# Designing a minibinder for Paramecium prefoldin subunit 6

The starting design is an 85-residue minibinder with four helices and a short strand, which lies along a strand of its target, prefoldin subunit 6 from Paramecium. Every structure and binding change described here is a computational prediction, not an experimental observation.

Target sequence: MAEQVQMLQSKIEEESKVLQTLQREMQKYIEGRQKLIEQSHENEIVKKELDLLEPEAKVYKLIASVLVSQTLQESKENVSKRLDFIGKEFKKVEDLIKENTNKQIAKKTSIQKMQEQLYQIVQAYQQSLNK

Starting binder sequence: SPFSEFVSRFKSFEEFESELQRTFKEFDKELRSGGGLAVVDIQDFEFEEFLEELKKELGITDEEAEKLRKAVKNFKREVRRIRRQ

Backbone model:
């Protein structure tokens, strides 16, 4: 009885620590997703501005403390490449979020089952004492 | 980091901030004389990576980093304001 309860409590604690790890990972994925959304927004603004320019307009990029001149064509290509990369990274993080969600559901279900088992053992023991 | 060698050229926050403000001032002058037909591509995530290098190499404070963020934000706003005129 005491050994069976201790083993089940220990396993619940183990599984709960795994669940906490998954939840911390999920928070990092969600933060990463938000950063990708912000990066995409910044690039879309630049893309819209570039689409309005005449061919002779000047385009600059800030690199550290220096403004570096770029051709309109180079700038459009760079924005397009950045948006493509961001889109691919967004897909990856969405897949990780989905996978983590499924793992969390499985762990929560496992913990709930073990908690119910523990409750049944304690109730059976208490009933045996009430005579 | 791609900025590591660049950052090593500066001895202090004040030296870097002065350089950045000089760059913005000279560009603002050029933009106004050219009729405001320019786009400046400033990516906040790239600038944040650069700020982390500044913290590492020059030991700048969070307060100093925020001051630089504001300088870049104000410059972006000023460039867009001039261009719309």
């Amino acid at each position: 009885m005491a050994e069976q309860v201790q083993m089940l409590q220990s396993k619940i604690e183990e599984e709960s620590k795994v669940l906490q790890t998954l939840q911390r990972e999920m928070q990092k994925y969600i933060e990463g997703r938000q950063k990708l959304i912000e990066q995409s927004h910044e690039n879309e603004i630049v893309k819209k501005e570039l689409d309005l320019l005449e061919p002779e307009a000047k385009v600059y990029k800030l690199i550290a403390s220096v403004l570096v001149s770029q051709t309109l064509q180079e700038s459009k290509e760079n924005v397009s490449k950045r948006l493509d990369f961001i889109g691919k990274e967004f897909k990856k993080v969405e897949d990780l979020i989905k996978e983590n969600t499924n793992k969390q559901i499985a762990k929560k279900t496992s913990i709930q089952k073990m908690q119910e088992q523990l409750y049944q053992i304690v109730q059976a023991y208490q009933q045996s004492l009430n005579k | 980091s791609p900025f590591s060698e660049f950052v090593s050229r500066f001895k202090s926050f004040e030296e870097f901030e002065s350089e950045l403000q000089r760059t913005f001032k000279e560009f603002d002058k050029e933009l106004r004389s050219g009729g405001g037909l320019a786009v400046v591509d400033i990516q906040d995530f790239e600038f944040e990576e650069f700020l982390e290098e500044l913290k590492k190499e020059l030991g700048i404070t969070d307060e100093e980093a925020e001051k630089l963020r504001k300088a870049v934000k104000n410059f972006k706003r000023e460039v867009r304001r001039i261009r719309r005129q």

Binder L37, V39 and D41 form backbone hydrogen bonds with target K58, Y60 and L62. The binder's helices gather around the target's strands and the turn at A64 and S65, while binder Q43, D44 and F45 face a target helix. Binder R80 and R83 form salt bridges with target E49.

## T23N

Is T23N predicted to push the binder's affinity up or down?

Prediction: Down, so the starting design stays. Binder T23, in helix 2, hydrogen-bonds to the backbone of target S65 and rests against target L67. With asparagine, the binder cannot be placed reliably. Threonine's hydroxyl and methyl group may suit this mixed polar and nonpolar spot better than a longer amide.

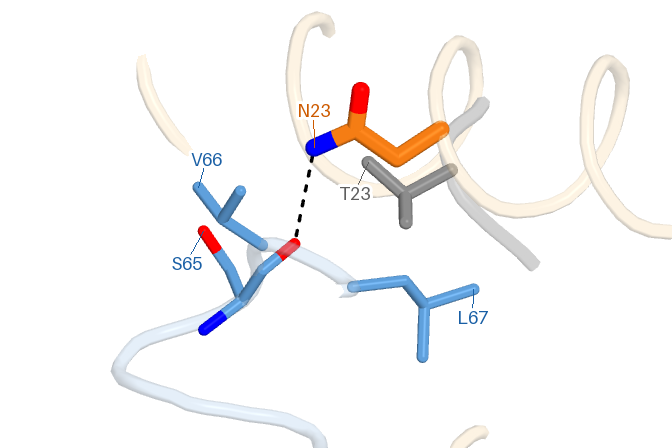
T23N beside target S65, V66 and L67, with the old side chain in gray, the new one in orange and target residues in blue. Only one of the repeated predictions is pictured each time, with dashes for its possible hydrogen bonds; some don't hold up in repeat predictions, and the text doesn't count them.

## R80K

Does R80K strengthen predicted binding to the target?

Prediction: No, binding gets weaker, and R80 is kept. This arginine in binder helix 4 forms a salt bridge with target E49. Lysine retains the charge, yet the modelled complex becomes uncertain. Arginine's longer reach and broader hydrogen-bonding group may matter here.

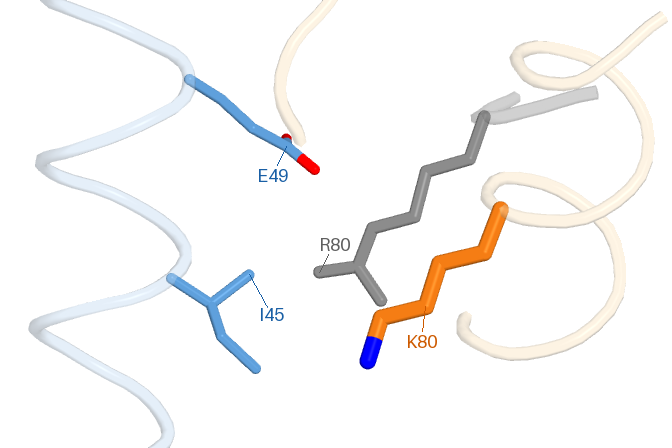
R80K near target I45 and E49.

## L37N

Does the L37N variant gain or lose predicted affinity compared with the best design so far?

Prediction: It gains affinity, and L37N is carried forward. On the binder's strand, both residues make a backbone hydrogen bond with target K58, but asparagine also touches target A57. Elsewhere, binder D41 loses its salt bridge with target K61. A small polar side chain plausibly suits the neighboring acidic target loop, though the contacts explain the gain only in part.

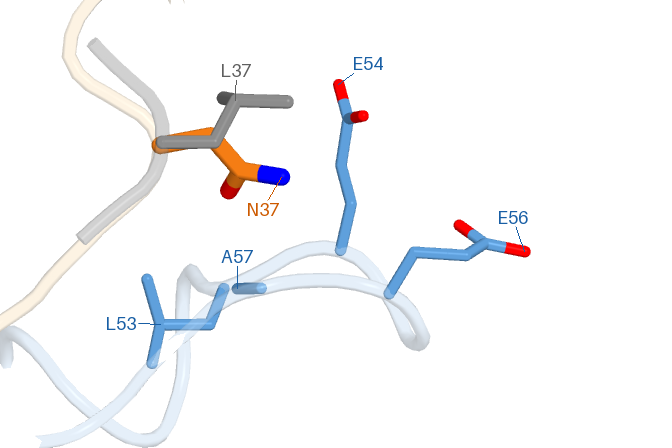
L37N near target L53, E54, E56 and A57.

## F24L

True or false: the F24L variant is expected to outperform the best design so far in binding the target.

Prediction: False, it would underperform, so F24 stays. This ring in binder helix 2 lies against target L62. Leucine is also hydrophobic, but leaves the binder's position in doubt. Its smaller volume may fill the space less well.

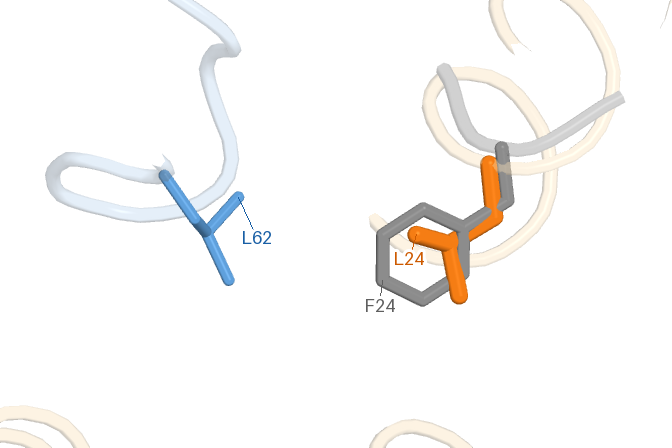
F24L beside target L62.

## V72N

Which way does V72N move the computed affinity, up or down?

Prediction: Sharply down, and the replacement is dropped. Binder V72, in helix 4, only grazes target L62, yet asparagine yields no dependable binding arrangement. So light a contact hardly explains the loss. A polar amide may instead disturb the binder's own hydrophobic packing.

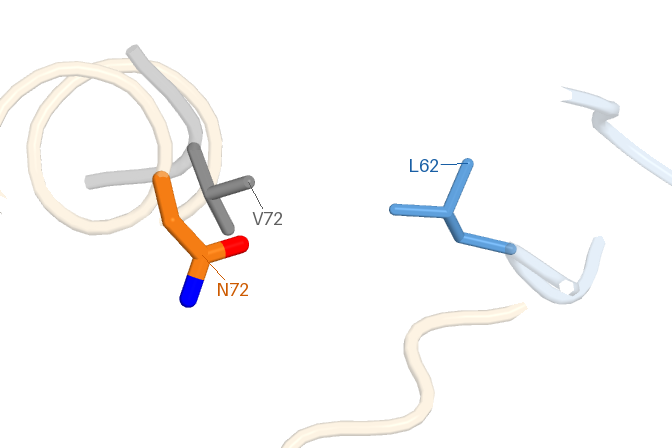
V72N near target L62, with the variant overlaid on the earlier design's pose.

## Q43E

Does Q43E make the modelled binding stronger?

Prediction: No, binding stays about the same, and Q43 remains for now. In the loop after the binder's strand, Q43 hydrogen-bonds to target N43 and leans on target R82. Glutamate still touches R82 but trades the hydrogen bond for a salt bridge with target K61. Target E42 loses its contacts with binder D44 and pairs with binder R80. These exchanges may roughly cancel.

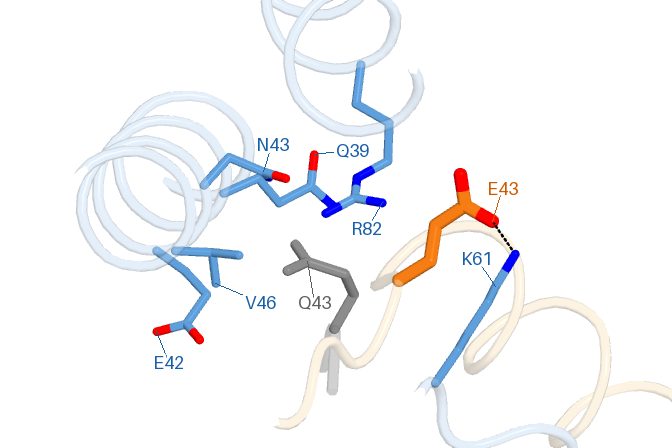
Q43E among target Q39, E42, N43, V46, K61 and R82.

## F24V

Compared with the best design so far, is the F24V variant expected to gain or lose affinity?

Prediction: It loses a great deal, so F24 is retained. The binder's ring meets target L62, whereas valine gives no trustworthy model of the complex. Valine is smaller than leucine and fares worse, which suggests a need for bulk. Its branching near the backbone also suits a helix less well.

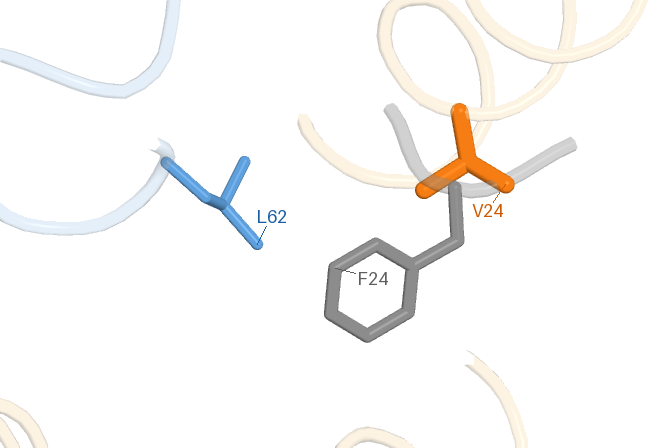
F24V beside target L62.

## Q43D

True or false: the Q43D variant is predicted to bind better than the best design so far.

Prediction: True, by a wide margin, and Q43D joins L37N. Aspartate gives up the hydrogen bond to target N43 but adds a salt bridge to its contact with target R82. Binder F16, L20 and A38 gain contacts with target A64, L62 and Y60, respectively.

Binder D44 also leaves the like-charged target E42, but that happened with Q43E too, without a gain. The likelier advantage is that the shorter side chain places its charge well for R82.

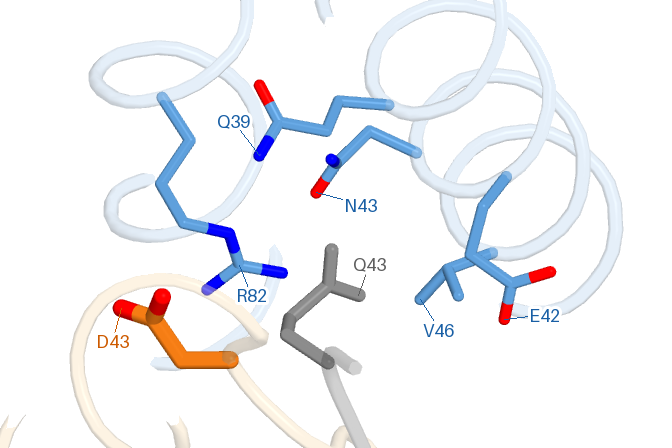
Q43D among target Q39, E42, N43, V46 and R82.

## D44F

Would D44F send predicted affinity up or down?

Prediction: Up, and D44F is added to the best design so far. Binder D44, in helix 3, now only brushes target E42, while phenylalanine settles against target Q39. Binder V40 and V72 gain contacts with target L67 and L62, respectively, as binder F16 and L20 lose those with target A64 and L62. The ring probably helps by adding packing surface and removing a negative charge near a glutamate.

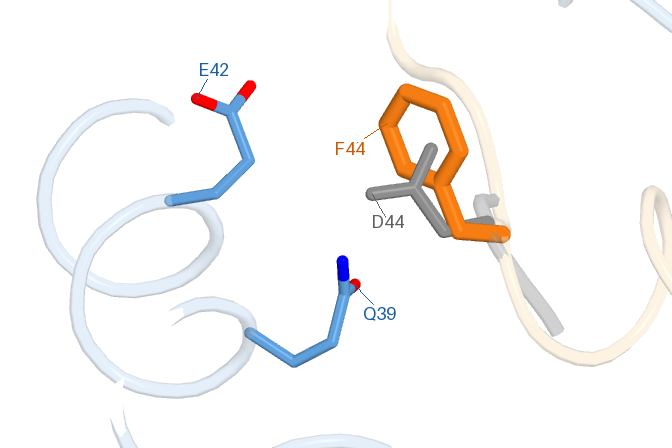
D44F near target Q39 and E42.

## V40K

Does V40K strengthen the computed binding?

Prediction: No, binding gets much weaker, so V40 stays. This valine sits in the binder's paired strand and touches target L67. With lysine, no convincing complex emerges. A long, charged side chain is probably costly among target Y60, L62 and L67, and valine is also better suited to a strand.

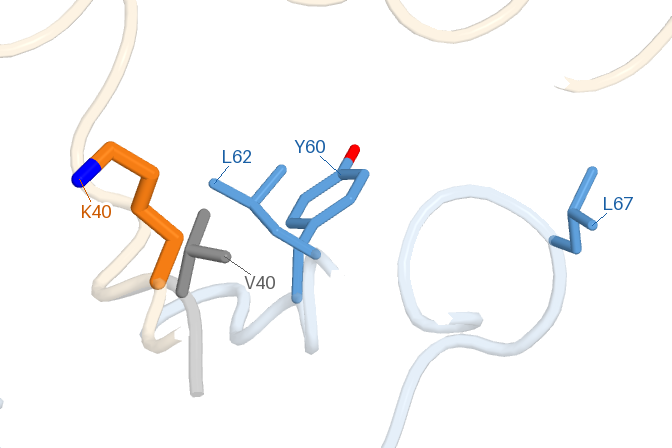
V40K near target Y60, L62 and L67.

## F50L

Does the F50L variant gain or lose modelled affinity relative to the best design so far?

Prediction: Neither; affinity is roughly conserved, and F50 is kept. From binder helix 3, both side chains reach target A64, and the variant adds a contact between binder F6 and target S65. Leucine seems to offer enough nonpolar surface for so small a partner.

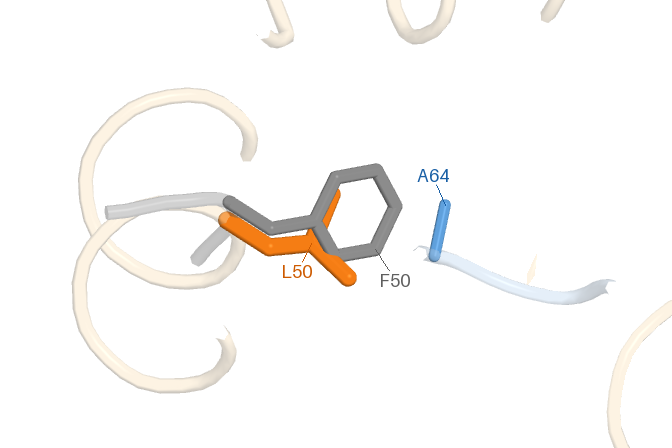
F50L beside target A64.

## V39I

True or false: in the predictions, the V39I variant outperforms the best design so far.

Prediction: False, the two would about tie, so V39 remains. Isoleucine preserves the binder strand's backbone hydrogen bonds with target K58 and Y60 and its packing against target L50 and L53. It also reaches target E49, to no evident benefit. Both branched, hydrophobic residues appear to fit.

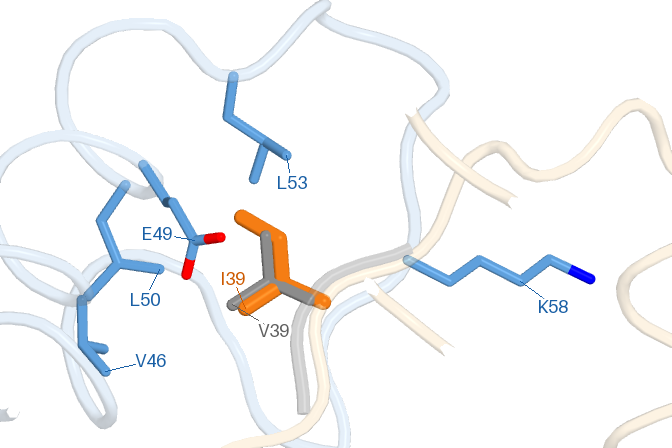
V39I among target V46, E49, L50, L53 and K58.

## D43E

Is the binder's affinity expected to rise or fall with D43E?

Prediction: It falls steeply, and D43 is retained. Glutamate still touches target R82 but loses the salt bridge. Binder F45 also loses contact with target Q39, while binder A38 gains one with target K58. As with Q43E, the longer acid does not pair its charge with R82, suggesting that length matters as well as charge.

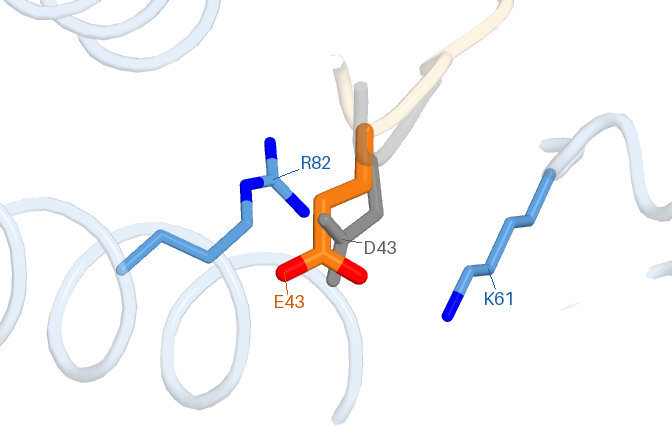
D43E near target K61 and R82.

## F75D

Does F75D improve predicted binding?

Prediction: No, binding becomes far weaker, and the replacement is set aside. Binder F75, in helix 4, rests on target L67, whereas aspartate holds no lasting contact with the target. A short, charged side chain cannot supply the ring's hydrophobic surface and may also unsettle the binder's core.

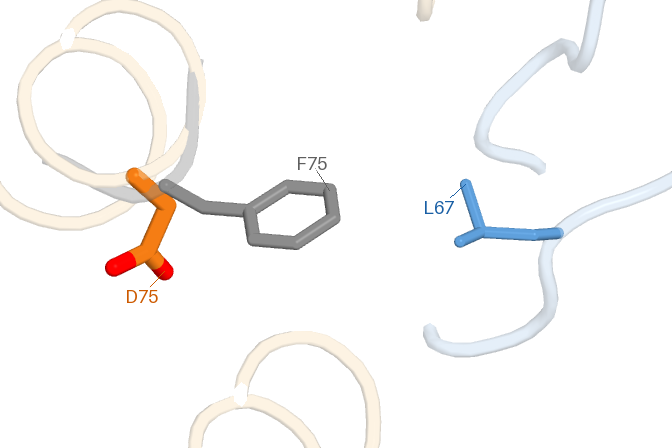
F75D beside target L67.

## D41N

Set against the best design so far, does the D41N variant gain or lose computed affinity?

Prediction: It loses affinity, so D41 stays. This binder strand residue makes backbone hydrogen bonds with target Y60 and L62 and a salt bridge with target R82. Asparagine keeps the Y60 bond, touches target V46 and hydrogen-bonds to target Q70 and R82, but loses the L62 bond and the charge pairing. Binder F45 gains contact with target R82, while binder V40 leaves target L67. The new contacts apparently do not repay those losses.

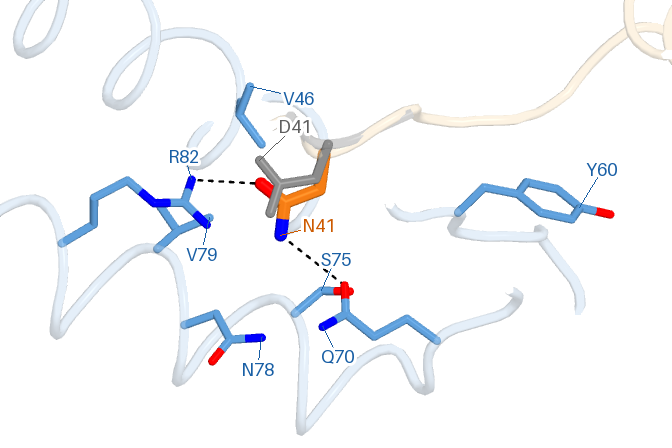
D41N among target V46, Y60, Q70, S75, N78, V79 and R82.

## E19R

True or false: the E19R variant is expected to bind the target more tightly than the best design so far.

Prediction: False, they would be about level, and E19 is kept. Either residue, in binder helix 2, only skims target S65. The position probably lies too far toward the edge of the interface for a charge reversal to matter.

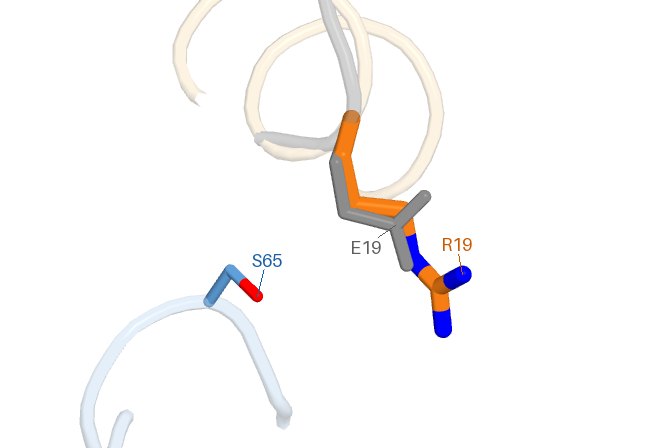
E19R near target S65.

## The best design: L37N+Q43D+D44F

The best design overall carries L37N+Q43D+D44F. It is predicted to bind far better than the starting design, and its interface is modelled with confidence. In that model, binder N37 hydrogen-bonds to target E54, binder F45 nestles among target L36, Q39, F85 and I86, and binder K76 and R80 form salt bridges with target E42.

Its sequence: SPFSEFVSRFKSFEEFESELQRTFKEFDKELRSGGGNAVVDIDFFEFEEFLEELKKELGITDEEAEKLRKAVKNFKREVRRIRRQ

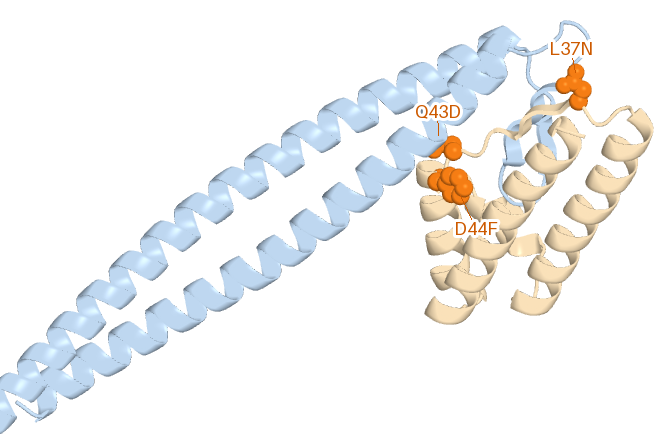
The whole final complex, with the target in pale blue, the binder in pale orange and the side chains that differ from the start as orange spheres.

## What this target wants from a binder

The predictions favor a binder strand paired with target K58, Y60 and L62, with asparagine at binder position 37, valine or isoleucine at 39 and valine at 40. Around target L62 and L67 they favor hydrophobic packing from binder F24, V72 and F75, with binder T23 bonding to the backbone of target S65. Binder position 50 accepts phenylalanine or leucine, and 19 accepts either charge.

Along the target's helices, they favor aspartates at binder positions 41 and 43 facing target R82, phenylalanine at 44 against target Q39, and arginine at 80 facing target E49.

They disfavor shrinking binder F24 and putting polar or charged side chains at binder positions 40, 72 or 75. Even modest replacements need care, since T23N, R80K, D41N and D43E all lower predicted affinity.